Designing an antibody Fv against a glutaredoxin family protein

The target is a glutaredoxin family protein from Wielerella bovis.

Target sequence: MKKSSIMLFISLAMFACSSEVSYKTEDVQALAQSVKAHEITLYGTADCIYCTQAKQWLNQNQFAFTDCDINNNAQCAAQFKHHQGYGTPLIVIQRHGKQHIMRNGFDSDEFLLALQSGK

Starting Fv, numbered sequentially along each chain: VH: QVQLVQSGPEVKKPGASVKVSCKASGYTITRYYISWVRQAPGQGLEWLGWIDPRNGDTNYAQKFQGRVTMTTDTSTSTASMELRSLRSDDTAVYYCARIIILQLLLDVPHKIIVFYPWGQGTLVTVSS VL: DIQMTQSPVSLSASVGDRVTITCRASQSIGRYLNWYQQKPGRAPKLLIYYASNLATGGPSRFSGRGSETEFSLTISSLQPEDFATYYCQQTDSEPYTFGQGTKLEIK

All structures and binding effects here are computed rather than measured, and they may be mistaken.

Design 1. Light Y49→F + light L54→I is predicted to bind about as well as the parent, the starting Fv. Without its hydroxyl, light 49 loses hydrogen bonds to the backbone of target L113 and S117, though the ring still rests against both. Light I54 gains a backbone hydrogen bond to target Q116. These changes may cancel or simply matter little, and neither mutation is kept.

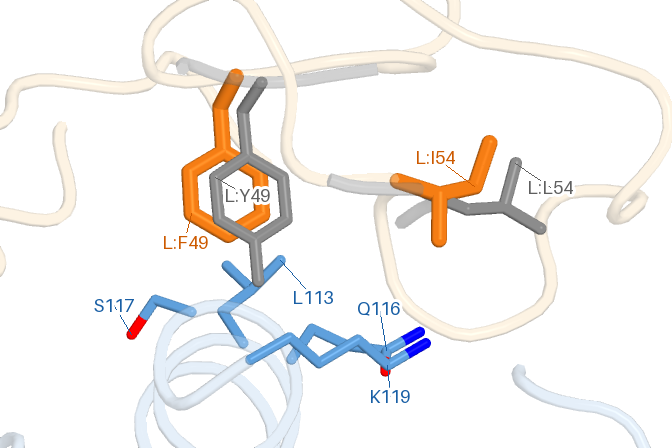
Light Y49→F + light L54→I near target L113, Q116 and S117, with old side chains gray, new ones orange and target residues blue. These views use one predicted model apiece and draw its polar contacts as dashes; a bond that most other predictions lack is treated as absent in the text.

Design 2. Heavy L102→R is predicted to bind far worse. In the parent, this CDR-H3 leucine nestles against target H100, L113 and A114. The arginine variant cannot be placed reliably, so its contacts are unknown, but a long, charged side chain probably suits this largely nonpolar patch poorly. Leucine stays.

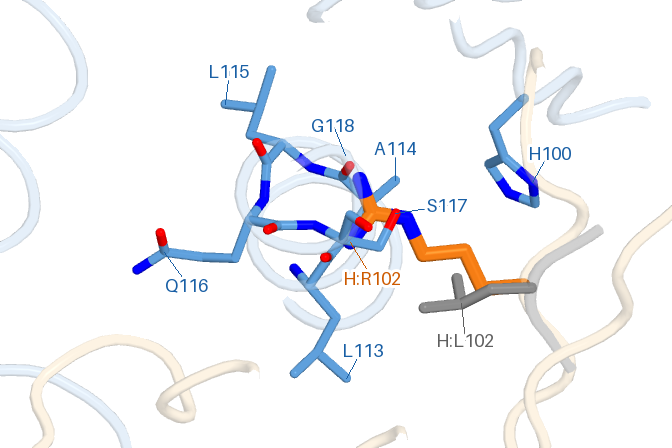
Heavy L102→R, laid onto the parent's pose, near target H100, L113 and A114.

Design 3. Heavy L102→F is a far poorer predicted binder than the parent, and it too lacks a dependable binding geometry. Phenylalanine is hydrophobic, so nonpolar character alone seems insufficient. The space that leucine fills may not accept a larger, rigid ring. The mutation is dropped.

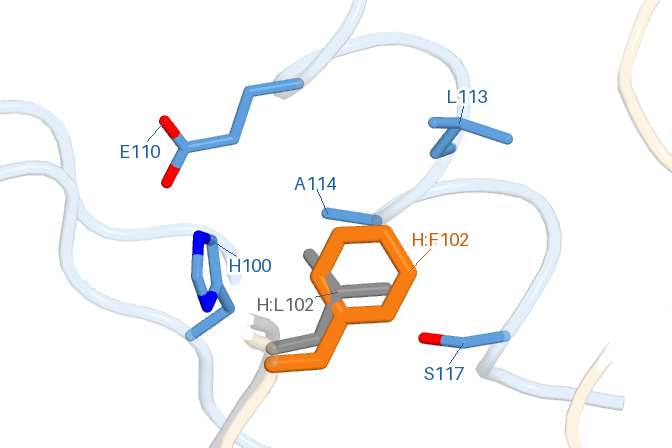
Heavy L102→F with target H100, E110, L113 and A114.

Design 4. Heavy L104→F + heavy Y116→L is predicted to boost binding, and becomes the parent. Heavy L104 meets only target K98, whereas phenylalanine also reaches target H100 and S117. Heavy L116 keeps the tyrosine's contact with target D109 and trades target Y23 for V21. Light Y49, meanwhile, loses touch with target S117. The ring's broader coverage is a plausible source of the gain, but neither mutation is tested alone.

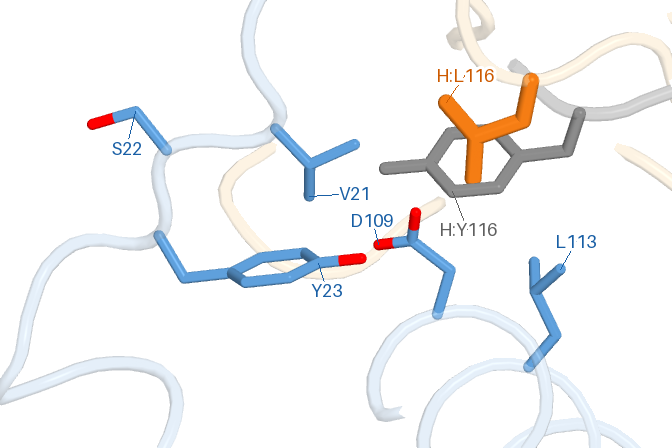
Heavy Y116→L beside target V21, Y23, D109 and L113.

Design 5. Heavy L105→I leaves predicted binding essentially unchanged. Leucine shares a backbone-to-backbone hydrogen bond with target Q99 and leans on target I101, while isoleucine only grazes Q99. Heavy F104 picks up contact with that glutamine, which may compensate. The parent is retained.

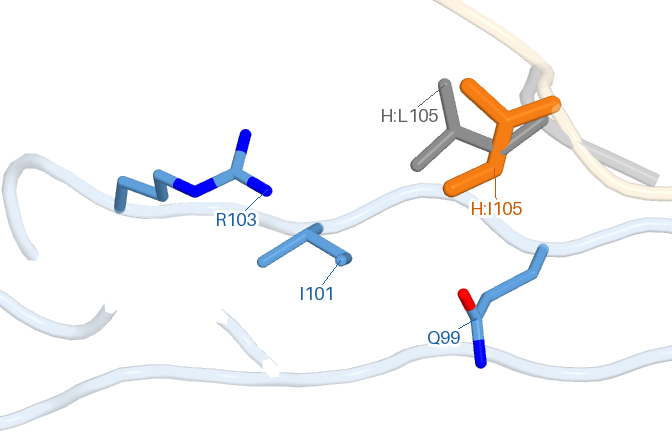
Heavy L105→I near target Q99, I101 and R103.

Design 6. Light A55→R is computed to be favorable and is carried forward. The CDR-L2 alanine merely brushes target Q116. Arginine reaches out to form a salt bridge with target E20, and both lies against and hydrogen-bonds to target Y23. Nearby, light L54 replaces light T56 as a hydrogen-bond partner of target Q116. An acid beside an aromatic ring is a natural setting for arginine, which likely explains the benefit.

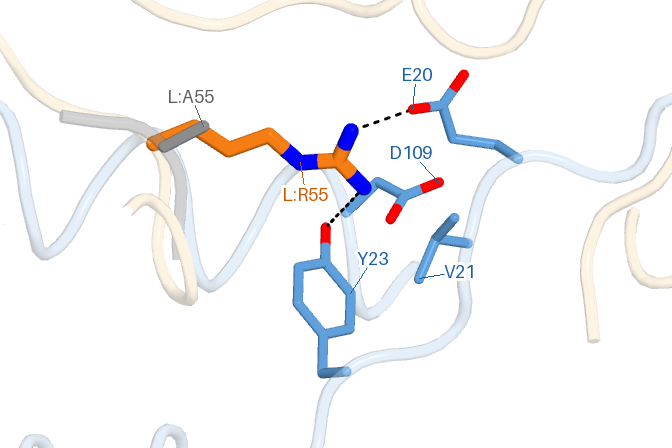
Light A55→R with target E20, V21, Y23 and D109.

Design 7. Heavy Y32→S underperforms the parent in silico. The CDR-H1 tyrosine lies across target D107 and E110 and hydrogen-bonds to the latter, while serine makes no lasting contact. Serine also has a hydroxyl, but apparently lacks the reach and surface that the ring supplies. Tyrosine stays.

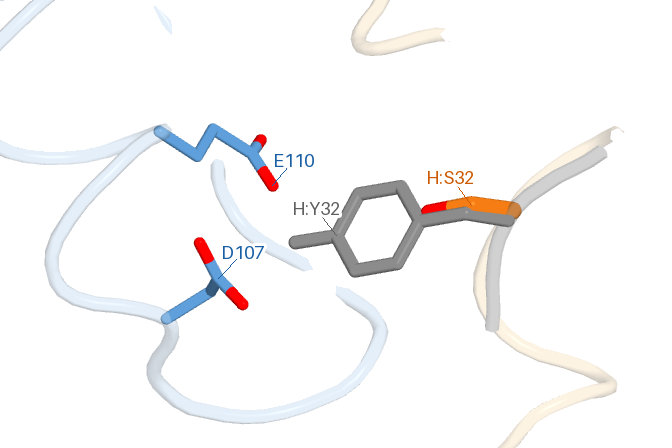
Heavy Y32→S beside target D107 and E110.

Design 8. Heavy I101→L + light T56→S is predicted to diminish binding, and is dropped. Either residue at heavy 101 only skims target H100 and E110. Light S56, lacking threonine's methyl group, stays against target Y23 but loses target V28, while gaining a backbone hydrogen bond to target Q116. The cost could lie in that lost nonpolar contact or in an altered CDR-H3 shape; the contacts do not settle it.

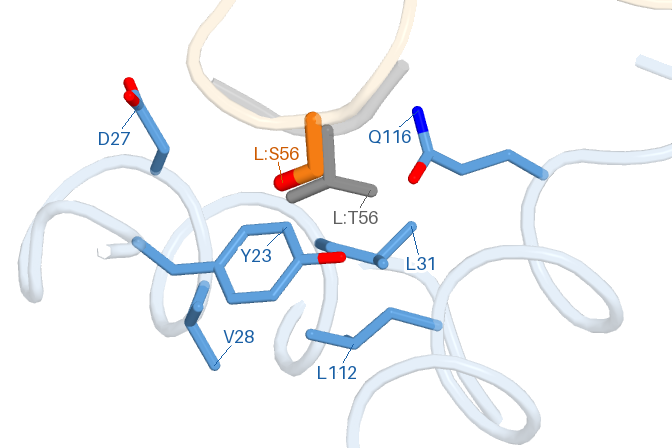
Light T56→S near target Y23, V28, L112 and Q116.

Design 9. Heavy R98→K is computed to be unfavorable. Arginine forms salt bridges with target D107 and D109, whereas lysine reaches only D107. Heavy H110 also loses contact with target K98. Since the charge is unchanged, the likely difference is arginine's broad guanidinium group, which can span neighboring acids. Arginine is retained.

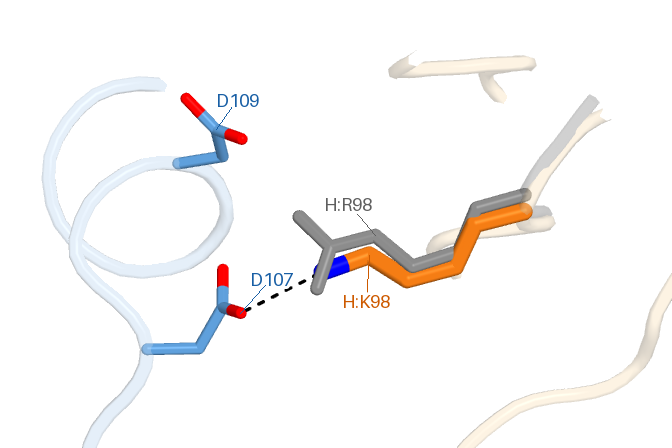
Heavy R98→K with target D107 and D109.

Design 10. Light Y49→G performs on a par with the parent in silico. This framework tyrosine touches target L113 and hydrogen-bonds to its backbone, and glycine keeps none of that. Together with design 1, this suggests that a residue can sit in the interface yet contribute little. The parent stands.

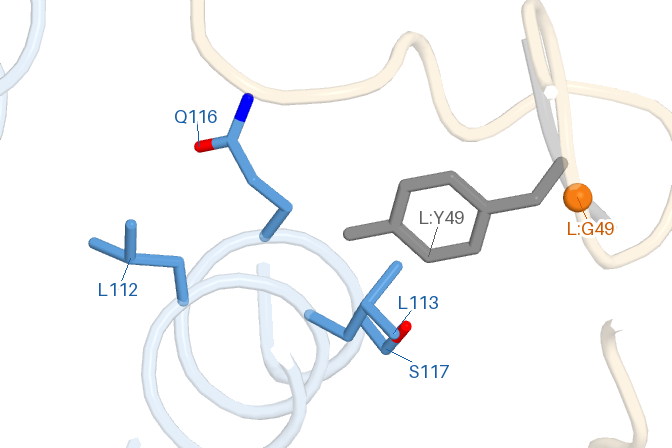
Light Y49→G near target L112, L113, Q116 and S117.

Design 11. Heavy R31→N gives a better predicted binder and a new parent. Arginine hydrogen-bonds to the backbone of target N104 and F106. Asparagine keeps only the interactions with N104, while light T56 regains its hydrogen bond to target Q116. The local contacts do not explain the improvement, though a compact, neutral side chain may be easier to accommodate here.

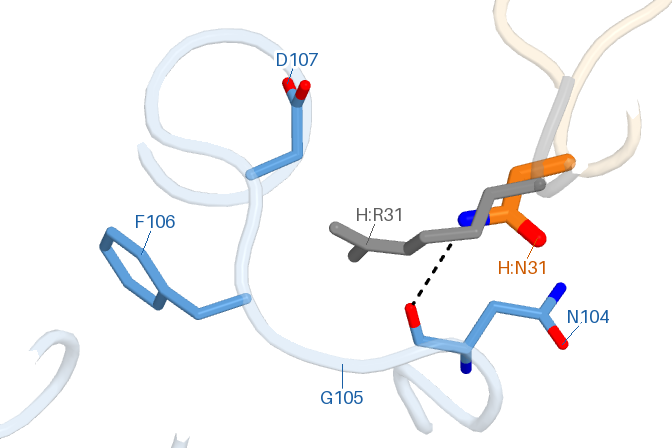
Heavy R31→N beside target N104, G105 and F106.

Design 12. Heavy L102→I + heavy F104→Y is computed to be roughly neutral. Isoleucine preserves leucine's contacts and adds target E110, consistent with a site that suits mid-sized aliphatic residues. Tyrosine adds hydrogen bonds to target S117 and the backbone of target A114 and G118. However, heavy L106 parts from target Q99, and heavy H110 from target K98. Those losses, or the cost of stripping water from the hydroxyl, may offset the new bonds. Neither mutation is kept.

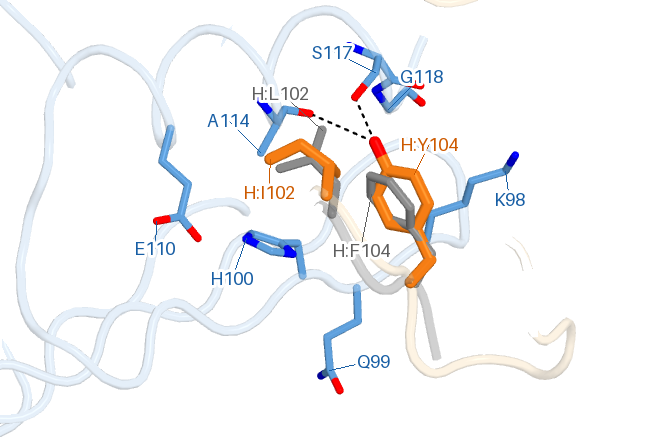
Heavy L102→I + heavy F104→Y with target K98, H100, A114, S117 and G118.

Design 13. Heavy Q103→E + heavy L106→A outperforms the parent in silico and replaces it. Glutamate keeps the backbone hydrogen bond to target H100. Alanine gives up target Q94 and Q99 but stays against target K98, which now hydrogen-bonds to heavy H110. The bond from light R55 to target Y23, which has lapsed in the parent, returns. A smaller side chain may let the loop settle, and a negative charge may suit the nearby lysine, but these effects cannot be separated.

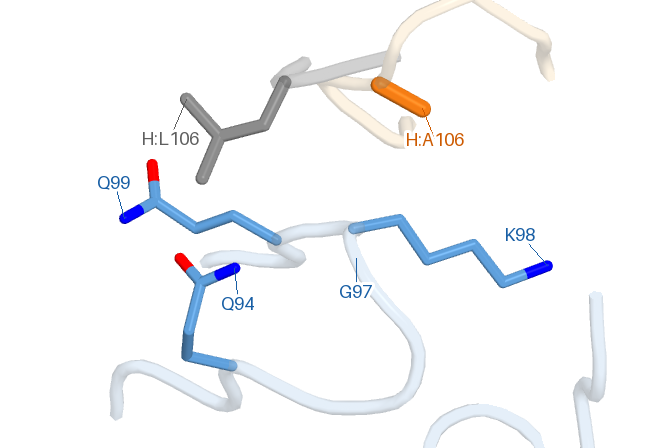
Heavy L106→A near target Q94, G97, K98 and Q99.

Design 14. Heavy F104→Y + light L54→F is predicted to bind worse, and is dropped. Tyrosine again hydrogen-bonds to target A114 and S117, but light F54 loses the backbone hydrogen bond to target Q116. Light R55 also leaves target Y23, and heavy H110 no longer hydrogen-bonds to target K98. Because the tyrosine is tolerated in design 12, suspicion falls on the bulkier light 54, although neither design isolates a mutation.

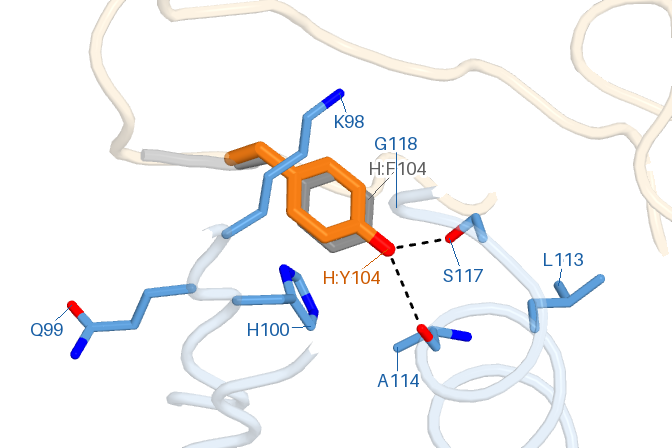
Heavy F104→Y with target K98, H100, A114 and S117.

Design 15. Heavy N31→T makes no appreciable difference to predicted binding. Threonine still rests against target N104 but lacks asparagine's hydrogen bonds to it. The gain in design 11 therefore probably owes more to removing arginine's length or charge than to those bonds. Asparagine stays.

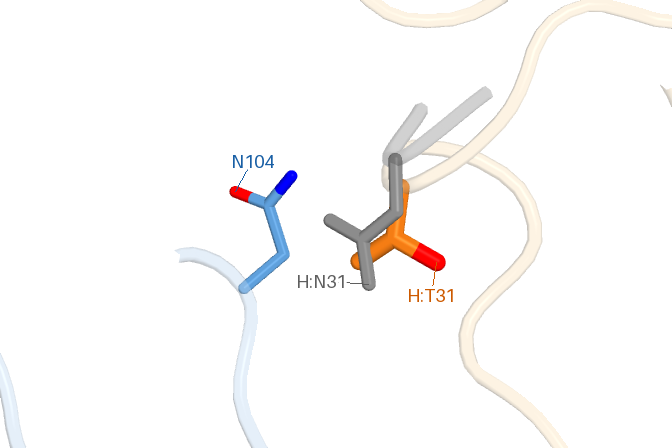
Heavy N31→T beside target N104.

The best overall is design 13, which carries heavy R31→N + Q103→E + L104→F + L106→A + Y116→L and light A55→R. It is predicted to bind far better than the starting Fv, and its interface is modelled with confidence.

Final sequence: VH: QVQLVQSGPEVKKPGASVKVSCKASGYTITNYYISWVRQAPGQGLEWLGWIDPRNGDTNYAQKFQGRVTMTTDTSTSTASMELRSLRSDDTAVYYCARIIILEFLADVPHKIIVFLPWGQGTLVTVSS VL: DIQMTQSPVSLSASVGDRVTITCRASQSIGRYLNWYQQKPGRAPKLLIYYASNLRTGGPSRFSGRGSETEFSLTISSLQPEDFATYYCQQTDSEPYTFGQGTKLEIK

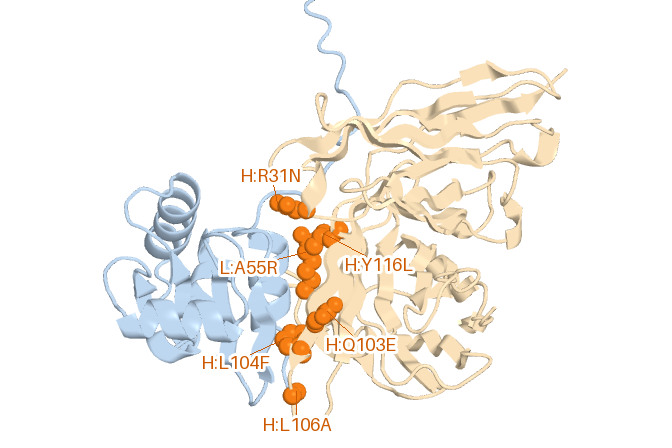
The whole final complex, with the target pale blue, the binder pale orange and side chains that differ from the start as orange spheres.

Against this target, the predictions favor an interface built around CDR-H3. The nonpolar surface at target L113 and A114 calls for aliphatic side chains, supplied by heavy I100 and especially heavy L102. The acidic cluster of target D107, D109 and E110 favors arginine at heavy 98 and tyrosine at heavy 32, and target E20 and Y23 favor another arginine at light 55. Along target K98 to H100, heavy 103 and 105 provide backbone hydrogen bonds. Heavy F104 with L116, and heavy E103 with A106, are supported only as pairs. Heavy 31 does best with a small, neutral polar residue.

The predictions argue most strongly against arginine or phenylalanine at heavy 102, and also against lysine at heavy 98 and serine at heavy 32. More tentatively, they discourage enlarging light 54 or trimming light 56. Extra hydrogen bonds, such as those from tyrosine at heavy 104, do not guarantee better predicted binding.